# Reading a minibinder optimization run against a kinesin light chain, mutation by mutation

The target is kinesin light chain from Rotaria, possibly just one domain of it.

Target sequence: MGDYSKALEFYEKSLKIKENALPSNHPSLANSYNNIGAVYNYMGDYSKALEFYEKSHKIYEKALPPNHPHLATSYNNIGQVYNNMGDYSKALEFYEKALSIWQKSLPPSHPHIQSVRNAIDNVRKKM

Starting binder, 75 residues: SEEAARELLRIFSSYDGADELELEGFPDRIIALMEAGKLEEARRAIEERARASADDPERRAFYERLLRFVERRMQ

A model of the two together, with the target as the first chain:
């Protein structure tokens, strides 16, 4: 999907409906916030990307067990934004949080584990 | 509407929890299309995913419930 304005429009429209229909801690709201954050990250608006990813993460923290894979996905996404901003110290911090959870919740061969290990290695080379 | 969105989200939760791959913004897309009055487009998007799930009867039944939900609103 290459039309970021169109994607953002439909996510924001859906979000307003969900905010009126659901409790503020509902996981479906976290999914919407996460998707909006991803669009802003692709657009290069890292301040907005972090804002929405952090909203998503707060809901996941309240709604999910501490080792749930969605928490790791959330940390990984925040790490990607910091990497794109050039804040490699924070990128590493969040990637390592994601890896820690995925190692506890996923099989050792899972692509997420290898992907985040590669991301950590790349960030360390830039530091 | 809020009632329609609640019913749609109940259907999503009825399928063995929220599968990350199947919920990558799909409920948001369906809600947005229905609010824009694009019910036929919403129906086609659900059908496309139903066809991709041919080997999984539980997933197919889930998409059939979504189709019924949208189709009721087209009448």
């Amino acid at each position: 999907m290459g039309d970021y304005s169109k994607a953002l429009e439909f996510y924001e429209k859906s979000l307003k409906i969900k905010e009126n229909a659901l409790p503020s801690n509902h996981p479906s709201l976290a999914n919407s916030y996460n998707n909006i954050g991803a669009v802003y990250n692709y657009m290069g608006d890292y301040s907005k990307a972090l804002e929405f990813y952090e909203k998503s993460h707060k809901i996941y923290e309240k709604a999910l067990p501490p080792n749930h894979p969605h928490l790791a996905t959330s940390y990984n996404n925040i790490g990607q934004v910091y990497n794109n901003m050039g804040d490699y110290s924070k990128a590493l911090e969040f990637y390592e949080k994601a890896l820690s959870i995925w190692q506890k919740s996923l099989p050792p061969s899972h692509p997420h584990i290898q992907s985040v290990r590669n991301a950590i290695d790349n960030v360390r080379k830039k530091m | 509407s809020e009632e329609a969105a609640r019913e749609l989200l109940r259907i999503f939760s009825s399928y063995d929890g929220a599968d990350e791959l199947e919920l990558e913004g799909f409920p948001d897309r369906i809600i947005a299309l229905m609010e824009a009055g694009k019910l036929e487009e919403a129906r086609r998007a659900i059908e496309e995913r139903a066809r991709a799930s041919a080997d999984d009867p539980e997933r197919r039944a889930f998409y059939e419930r979504l189709l019924r939900f949208v189709e009721r609103r087209m009448q």

Everything below, structures and outcomes alike, was computed by a prediction model, and none of it has been tested in the lab.

## 1. Ala36Glu

This mutation sat on the binder's helix 3. The starting design had no reliably placed interface, so there is no saying what Ala36 touched. With Glu there, the binder was predicted to grip the target more tightly than the starting design did, and Ala36Glu was carried forward. The model now placed the complex with confidence, with Glu36 against the target's Lys13 and forming a salt bridge to it. The likely reason is charge: alanine had nothing to offer a lysine.

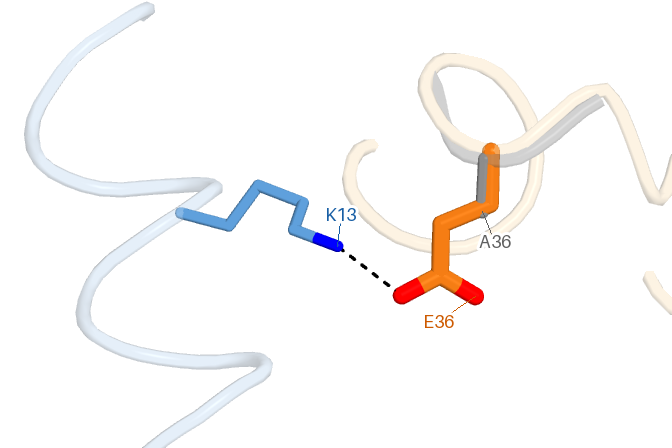
Ala36Glu on the binder, with the old side chain in gray, the new one in orange and the target's Lys13 in blue. The close-ups each come from a single predicted structure, whose polar contacts are dashed; the text goes by what most predictions agree on, which may be fewer bonds.

## 2. Leu23Val + Glu24Asn + Asp28Gln

In the working design, Leu23 on helix 2 lay against the target's His70, and its neighbour Glu24 made only slight contact with Tyr11 and Asn35. Asp28 on helix 3 was far busier: it sat against Tyr11 and Ser14, hydrogen-bonded to Ser14 and Ser32, and paired with Lys18. The triple mutant was predicted to underperform the working design by a wide margin, so it was dropped. No dependable interface remained to inspect. Gln28 is neutral and can't form a salt bridge with Lys18, which probably hurt, but the three mutations weren't separated.

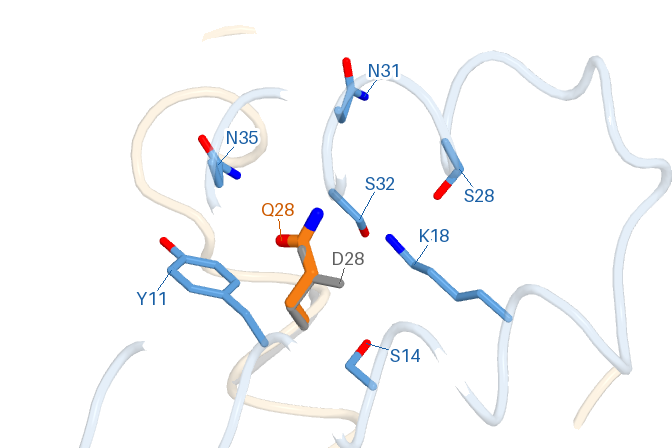
Asp28Gln laid onto the earlier design's pose, near the target's Tyr11, Ser14, Lys18 and Ser32.

## 3. Leu9Ile + Asp28Gln + Ala32Arg + Glu36Tyr

Leu9, on helix 1, was packed against the target's Lys18, Leu22 and Ser28. The other three were on helix 3: Asp28 with the contacts just described, Ala32 against Phe10 and Lys13, and Glu36 paired with Lys13. Binding was predicted to get much worse, and the working design stayed as it was. Again the model gave no trustworthy contacts. A fair inference is that the binder lost two negative charges that had faced target lysines, though the share of each mutation is unknown.

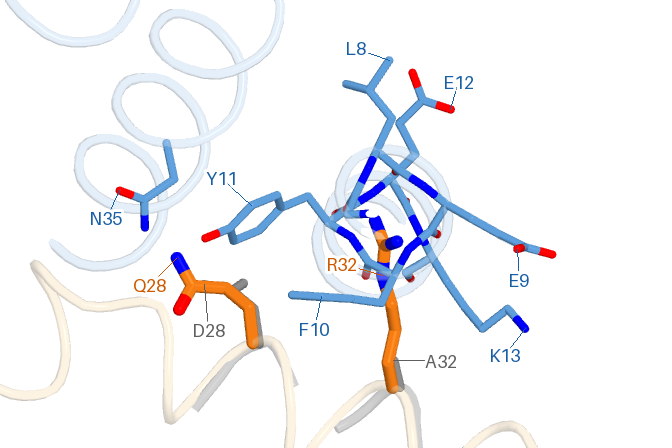
Asp28Gln and Ala32Arg laid onto the earlier design's pose, near the target's Phe10, Tyr11 and Lys13.

## 4. Arg29Gln

Arg29, on helix 3, rested against the target's Phe10. Changing it to Gln gave a design predicted to grip the target more loosely than the working design, so Arg29 stayed for now. The interface was no longer placed with confidence. The old contact doesn't fully explain this, since glutamine can also lie against an aromatic ring.

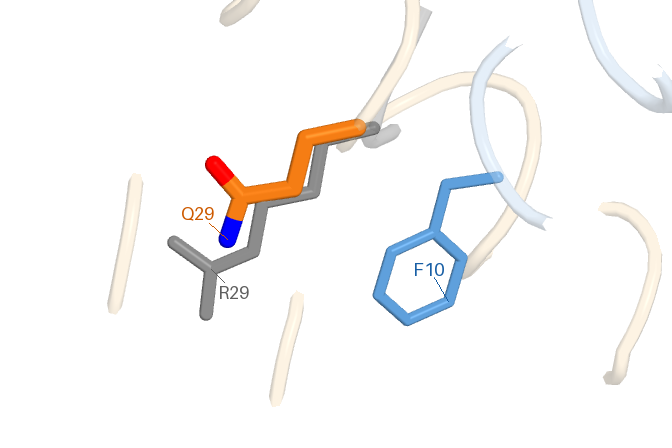
Arg29Gln on the binder, beside the target's Phe10.

## 5. Leu8Val + Ser13Leu + Glu35Gly

Leu8 and Ser13, both on helix 1, had no lasting contact with the target. Glu35, on helix 3, leaned on the target's Ile17. This trio was predicted to outperform the working design, and all three mutations were carried forward.

Leu13 now made light contact with the target's Leu22, His26 and Ser28, while Gly35 kept only a faint touch on Ile17. Elsewhere the binder's Ala5 settled against Ile17, but Glu2 lost its packing on Asn20, Arg6 its hydrogen bond to the backbone of Ala21, and Glu22 its hydrogen bond to Asn31. One plausible contributor is the extra greasy surface at position 13, but the trio was never split up.

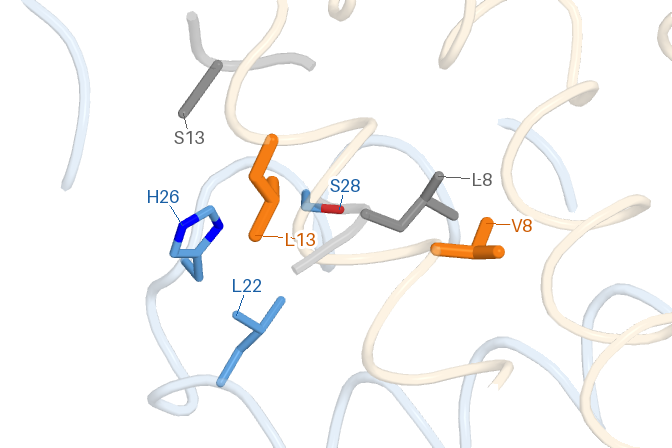
Leu8Val and Ser13Leu on the binder, with the target's Leu22, His26 and Ser28.

## 6. Glu2Leu + Ile11Leu + Ala50Leu

Glu2, near the start of helix 1, only grazed the target's Asn20. Ile11 on helix 1 and Ala50 on helix 4 had no steady contact. Predicted binding stayed about where it was, and none of the three was adopted. Leu2 did move onto the target's Ile17, a sensible greasy match, while positions 11 and 50 still touched nothing steadily. That one new contact evidently wasn't enough to shift the prediction in this combination.

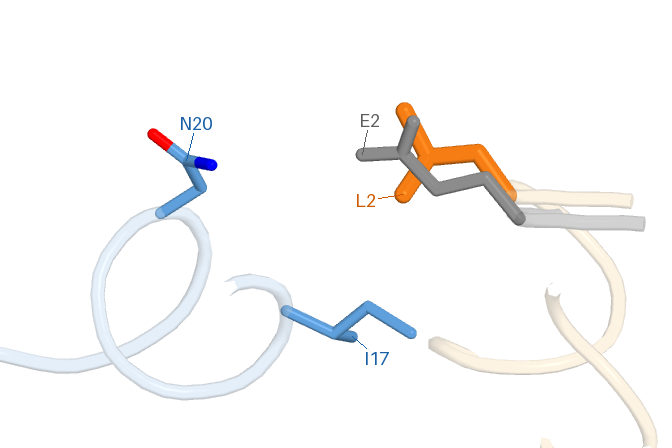
Glu2Leu on the binder, near the target's Ile17 and Asn20.

## 7. Leu23Ser + Asp28Phe + Arg29Tyr

Leu23 now had only light contact with the target's Asn34 and Asn35. Asp28 still had its salt bridge to Lys18 and its hydrogen bonds to Ser14 and Ser32, and it packed against Phe10, Tyr11 and Ser14. Arg29 lay on Phe10. With all three replaced, the binder was predicted to hold the target far more loosely than the working design, and the set was rejected. No interface could be trusted afterwards. Phenylalanine has no charge for Lys18 and can't replace those side-chain hydrogen bonds, which is a likely part of the loss.

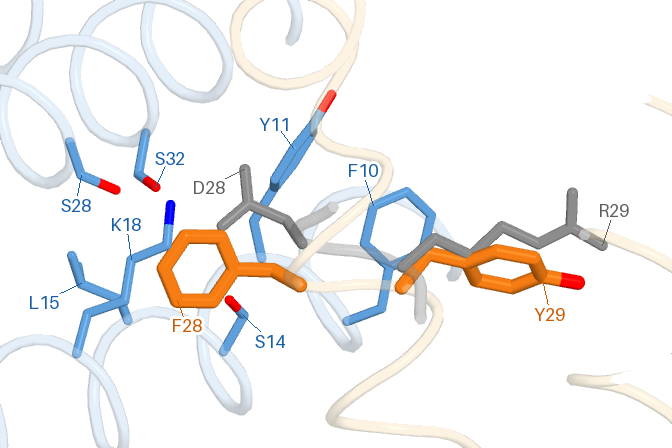
Asp28Phe and Arg29Tyr laid onto the earlier design's pose, near the target's Phe10, Tyr11, Ser14 and Lys18.

## 8. Asp19Thr

Asp19, on helix 2, packed against the target's His70. The Thr version was predicted to roughly match the working design, so Asp19 stayed. Thr19 made only light contact with Asn31 and His70. Meanwhile Glu22 gained packing on Ser28 and a hydrogen bond to Asn31, and Leu23 came to rest on Asn31. Those gains may have offset the weaker contact at position 19.

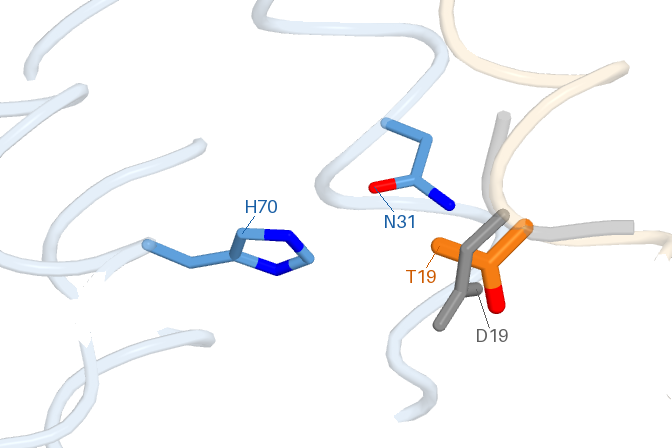
Asp19Thr on the binder, with the target's Asn31 and His70.

## 9. Leu9Asp

Leu9 was packed against the target's Lys18 and Leu22. When it came to Asp, binding was predicted to get much worse, and Leu9 was retained. Asp9 did find a hydrogen bond to Ser28, and the binder's Asp28 gained one to Asn35. But Glu22 lost both its salt bridge with Lys18 and its hydrogen bond to Ser28. Asp9 put a charge where a greasy side chain had met Leu22, and that probably cost more than one hydrogen bond returned.

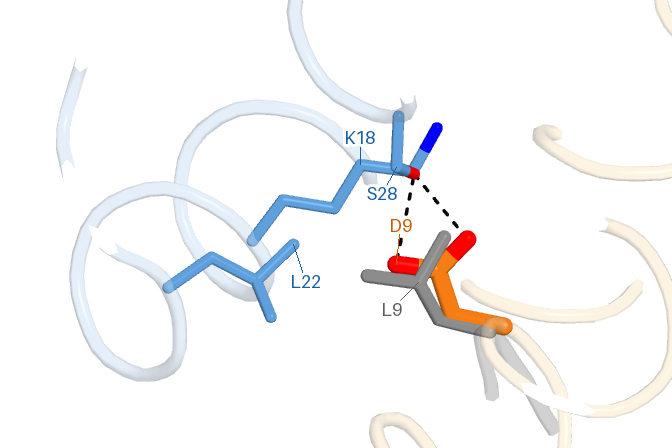
Leu9Asp, with the old binder laid onto the new pose, near the target's Lys18, Leu22 and Ser28.

## 10. Glu36Pro

Glu36 was still packed against the target's Lys13 and salt-bridged to it. The proline design was predicted to underperform the working design badly, and Glu36 stayed. No reliable contacts were left. Proline has no charge for Lys13 and also tends to disrupt helices, so this result can't tell us which of the two mattered more.

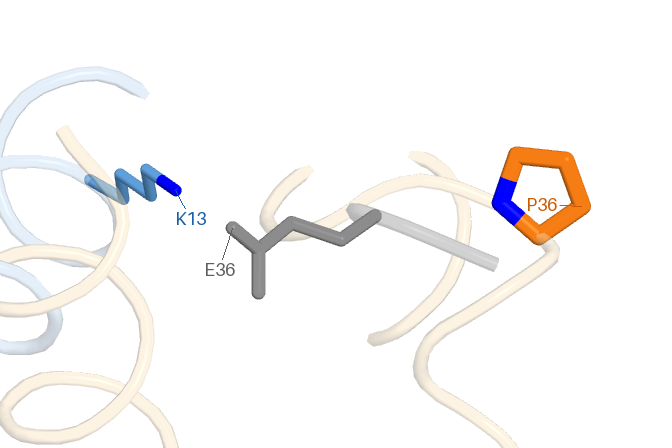
Glu36Pro laid onto the earlier design's pose, beside the target's Lys13.

## 11. Tyr15Phe + Pro27Ala + Arg29Gln

Tyr15, in a loop, and Pro27, on helix 3, had no steady contact with the target, while Arg29 lay on Phe10. This design was predicted to grip the target more tightly than the working design, and all three mutations were carried forward.

Gln29 kept the packing on Phe10. Asp19 gained a hydrogen bond to Asn31, and Glu22 gained one to the same residue plus packing on Ser28. Arg29Gln had looked worse alone in an earlier background, so its effect seems to depend on its surroundings. The contacts don't show which mutation helped.

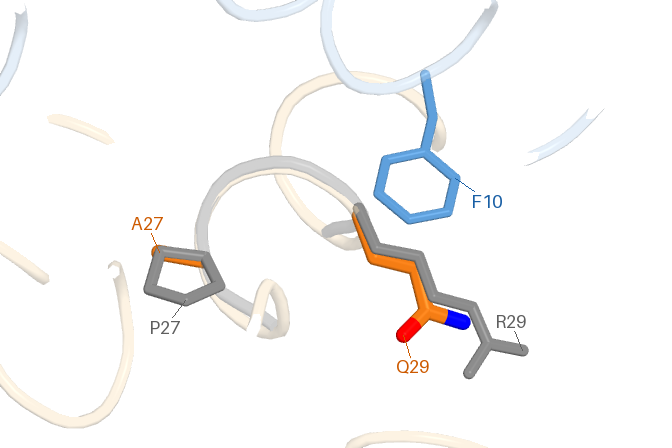
Pro27Ala and Arg29Gln on the binder, beside the target's Phe10.

## 12. Glu2Leu + Ser14Ala + Glu24Asp

Glu2 lightly touched the target's Ile17 and Asn20. Ser14 on helix 1 and Glu24 on helix 2 had no lasting contact. Predicted binding came out about level with the working design, which was left unchanged. Leu2 again packed on Ile17, and Ala14 and Asp24 touched nothing steadily. As before, a better greasy match at position 2 didn't visibly move the prediction.

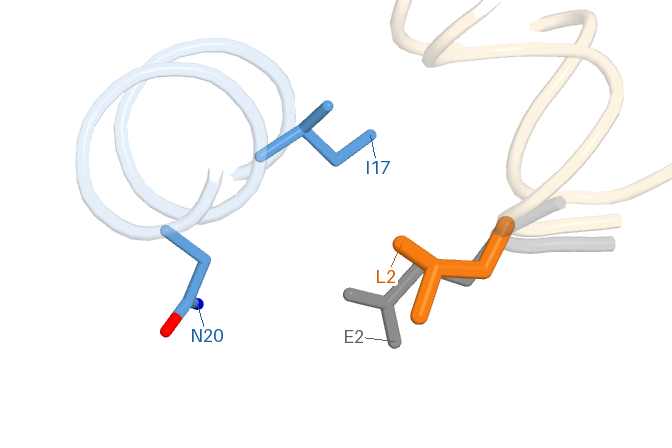
Glu2Leu on the binder, near the target's Ile17 and Asn20.

## 13. Glu2Leu + Ala18Gly + Glu24Asp + Lys38Glu

Glu2 had the same light contacts with Ile17 and Asn20. Ala18 and Glu24 on helix 2, and Lys38 in a loop, had no steady contact. This combination was predicted to outperform the working design, and all four mutations were carried forward.

Leu2 packed on Ile17, Asp24 brushed Tyr11, and the unchanged Leu23 gained packing on Asn34. Gly18 and Glu38 still made no steady contact. Glu2Leu and Glu24Asp had also been in the previous set, so the difference may lie in Ala18Gly, Lys38Glu or the absence of Ser14Ala. The contacts don't settle it.

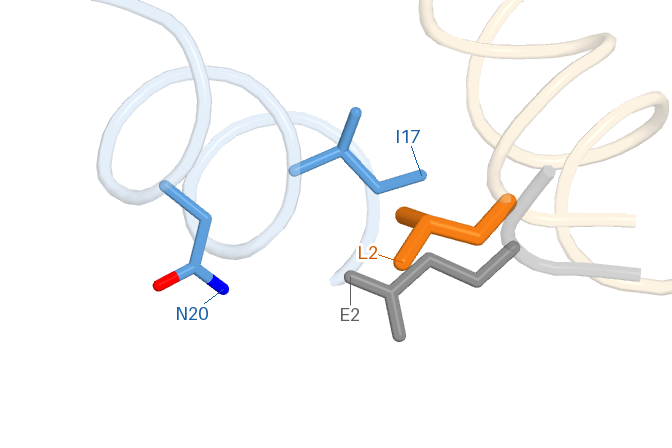
Glu2Leu on the binder, near the target's Ile17 and Asn20.

## 14. Leu23Ala

By now Leu23 packed against the target's Asn31, Asn34 and His70. Cutting it back to Ala made predicted binding worse, and Leu23 stayed. Ala23 managed only a light touch on Asn35. Size is the likely explanation: alanine is too small to cover the same surface.

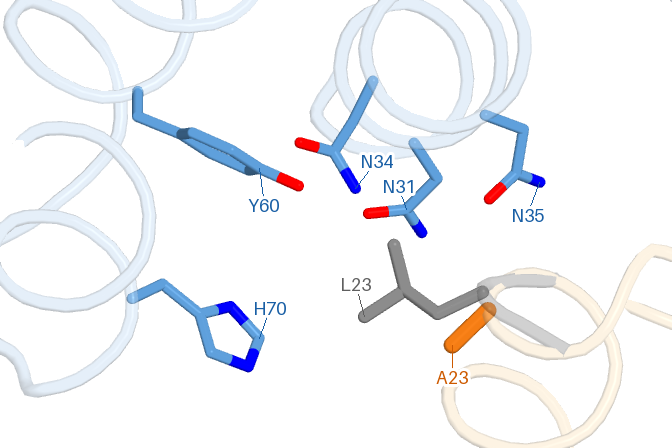
Leu23Ala on the binder, near the target's Asn31, Asn34, Asn35 and His70.

## 15. Ala32Leu

Ala32 packed against the target's Phe10. With Leu in its place, the binder was predicted to grip the target much more loosely than the working design did, and Ala32 was kept.

Leu32 actually touched more, reaching both Phe10 and Lys13. Asp19 gained a hydrogen bond to His70, and Asp28 packed on Phe10. However, Arg6 lost its hydrogen bond to the backbone of Asn20 and its packing on Ala21, and Asp19 lost its hydrogen bond to Asn31. The bulkier side chain probably forced a shift that cost contacts elsewhere.

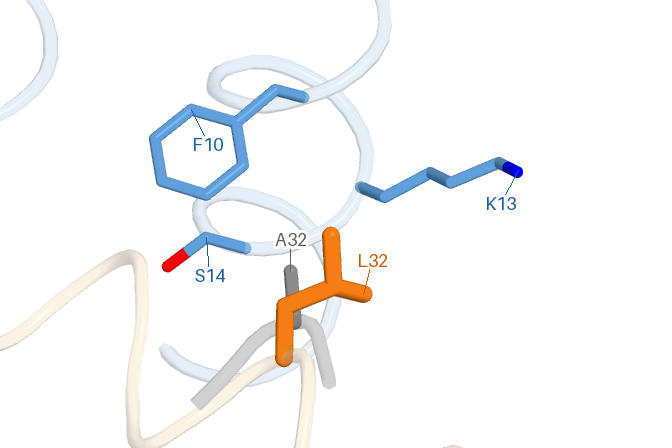
Ala32Leu on the binder, near the target's Phe10, Lys13 and Ser14.

## 16. Asp28Asn + Ile31Thr + Glu36Val

All three were on helix 3. Asp28 held Lys18, Ser14 and Ser32 and packed on Tyr11, Ile31 packed on Ser14 and Ile17, and Glu36 paired with Lys13 despite sitting near the target's Glu9, a like charge. The triple mutant was predicted to underperform the working design by a large margin and was rejected. No dependable interface remained. Asn is close to Asp in size but neutral, and Val is neutral too, so losing both salt bridges is a reasonable suspect.

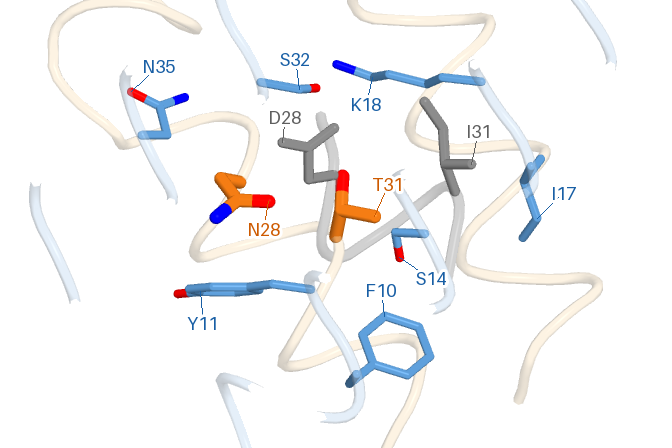
Asp28Asn and Ile31Thr on the binder, near the target's Ser14, Ile17, Lys18 and Ser32.

## 17. Leu9Gly + Leu23Asn + Ile31Phe

These replaced three greasy contacts: Leu9 on the target's Lys18 and Leu22, Leu23 on Asn31, Asn34 and His70, and Ile31 on Ser14 and Ile17. Binding was predicted to get far worse, and the working design stood. The model offered no firm contacts. Gly9 has no side chain to pack with, a probable contributor, but the three effects can't be separated.

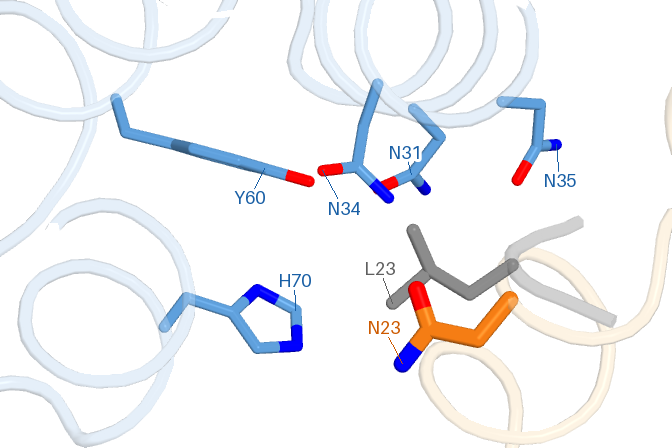
Leu23Asn on the binder, near the target's Asn31, Asn34, Asn35 and His70.

## 18. Glu22Gln

Glu22, on helix 2, had a salt bridge with the target's Lys18, hydrogen bonds to Ser28 and Asn31, and packing on both of those. Its backbone also hydrogen-bonded to Asn35. The Gln design was predicted to grip the target far more loosely than the working design, and Glu22 stayed. The interface was no longer confidently placed. Since Gln is nearly the same size and still polar, the missing negative charge is the likeliest culprit.

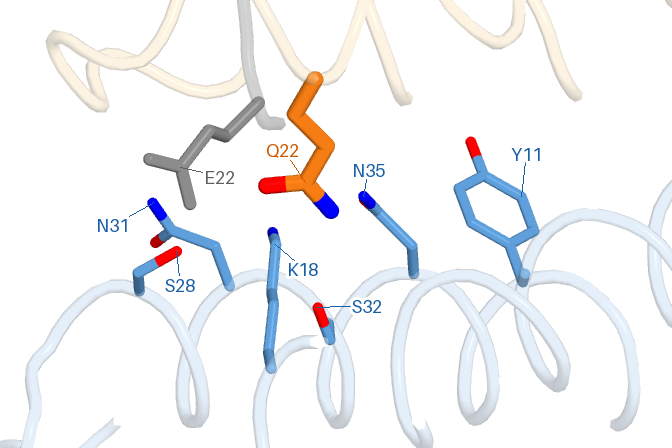
Glu22Gln on the binder, near the target's Lys18, Ser28, Asn31 and Asn35.

## 19. Glu22Arg + Ile31Met + Glu36Leu

Glu22, Ile31 and Glu36 had the contacts already described: Lys18, Ser28, Asn31 and Asn35 for the first, Ser14 and Ile17 for the second, Lys13 for the third. This set was predicted to fall far short of the working design and was not adopted. No trustworthy interface was left. Arg22 would have set a positive charge near Lys18, a likely source of repulsion, though the other two mutations may have contributed.

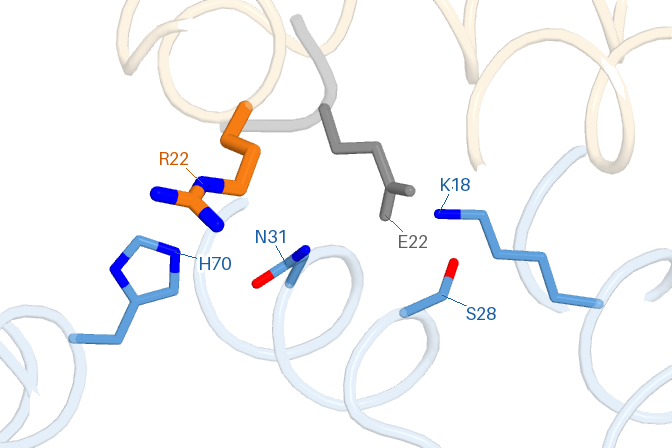
Glu22Arg laid onto the earlier design's pose, near the target's Lys18, Ser28, Asn31 and His70.

## The final design and what this target wants

The overall best was the design from trial 13, predicted to be far better than the starting binder.

Final sequence: SLEAAREVLRIFLSFDGGDELELDGFADQIIALMGEGELEEARRAIEERARASADDPERRAFYERLLRFVERRMQ

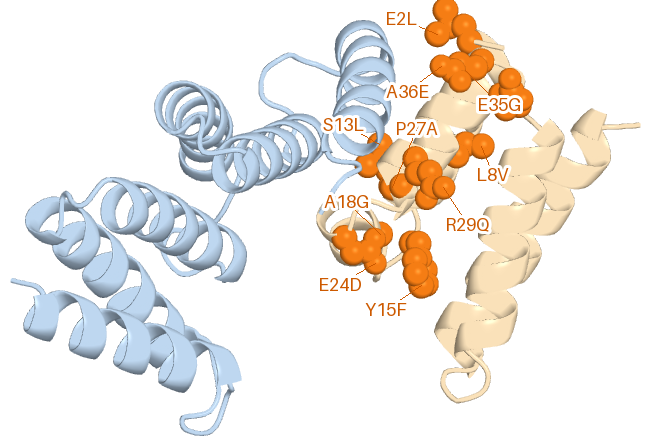
The whole final complex, with the target in pale blue, the binder in pale orange, and the side chains that differ from the start as orange spheres.

The predictions favor acids facing the target's lysines. Glu36 opposite Lys13 and Glu22 opposite Lys18 have the clearest support, because single mutations there had large effects. Asp28, which also meets Lys18, looks just as important, but every mutation there came with others. Avoid neutral or positive replacements at these three positions.

They also favor greasy side chains of the right size. Leu9 belongs against Leu22 and shouldn't become Asp. Leu23 should keep its bulk over Asn31, Asn34 and His70. Ile31 probably suits Ile17, though it was never tested alone. Leu2 makes a reasonable contact with Ile17, but its benefit is unproven.

Position 32, beside Phe10, wants to stay small: Leu did much worse there, and Arg failed as part of a set. Next to it, Gln29 works in the final background, though it didn't in an earlier one. Position 19 looks forgiving, since Thr did about as well as Asp.

The broader lesson is that a new contact isn't automatically a gain. Leu32 and Asp9 both found one, and both designs were predicted to bind much worse.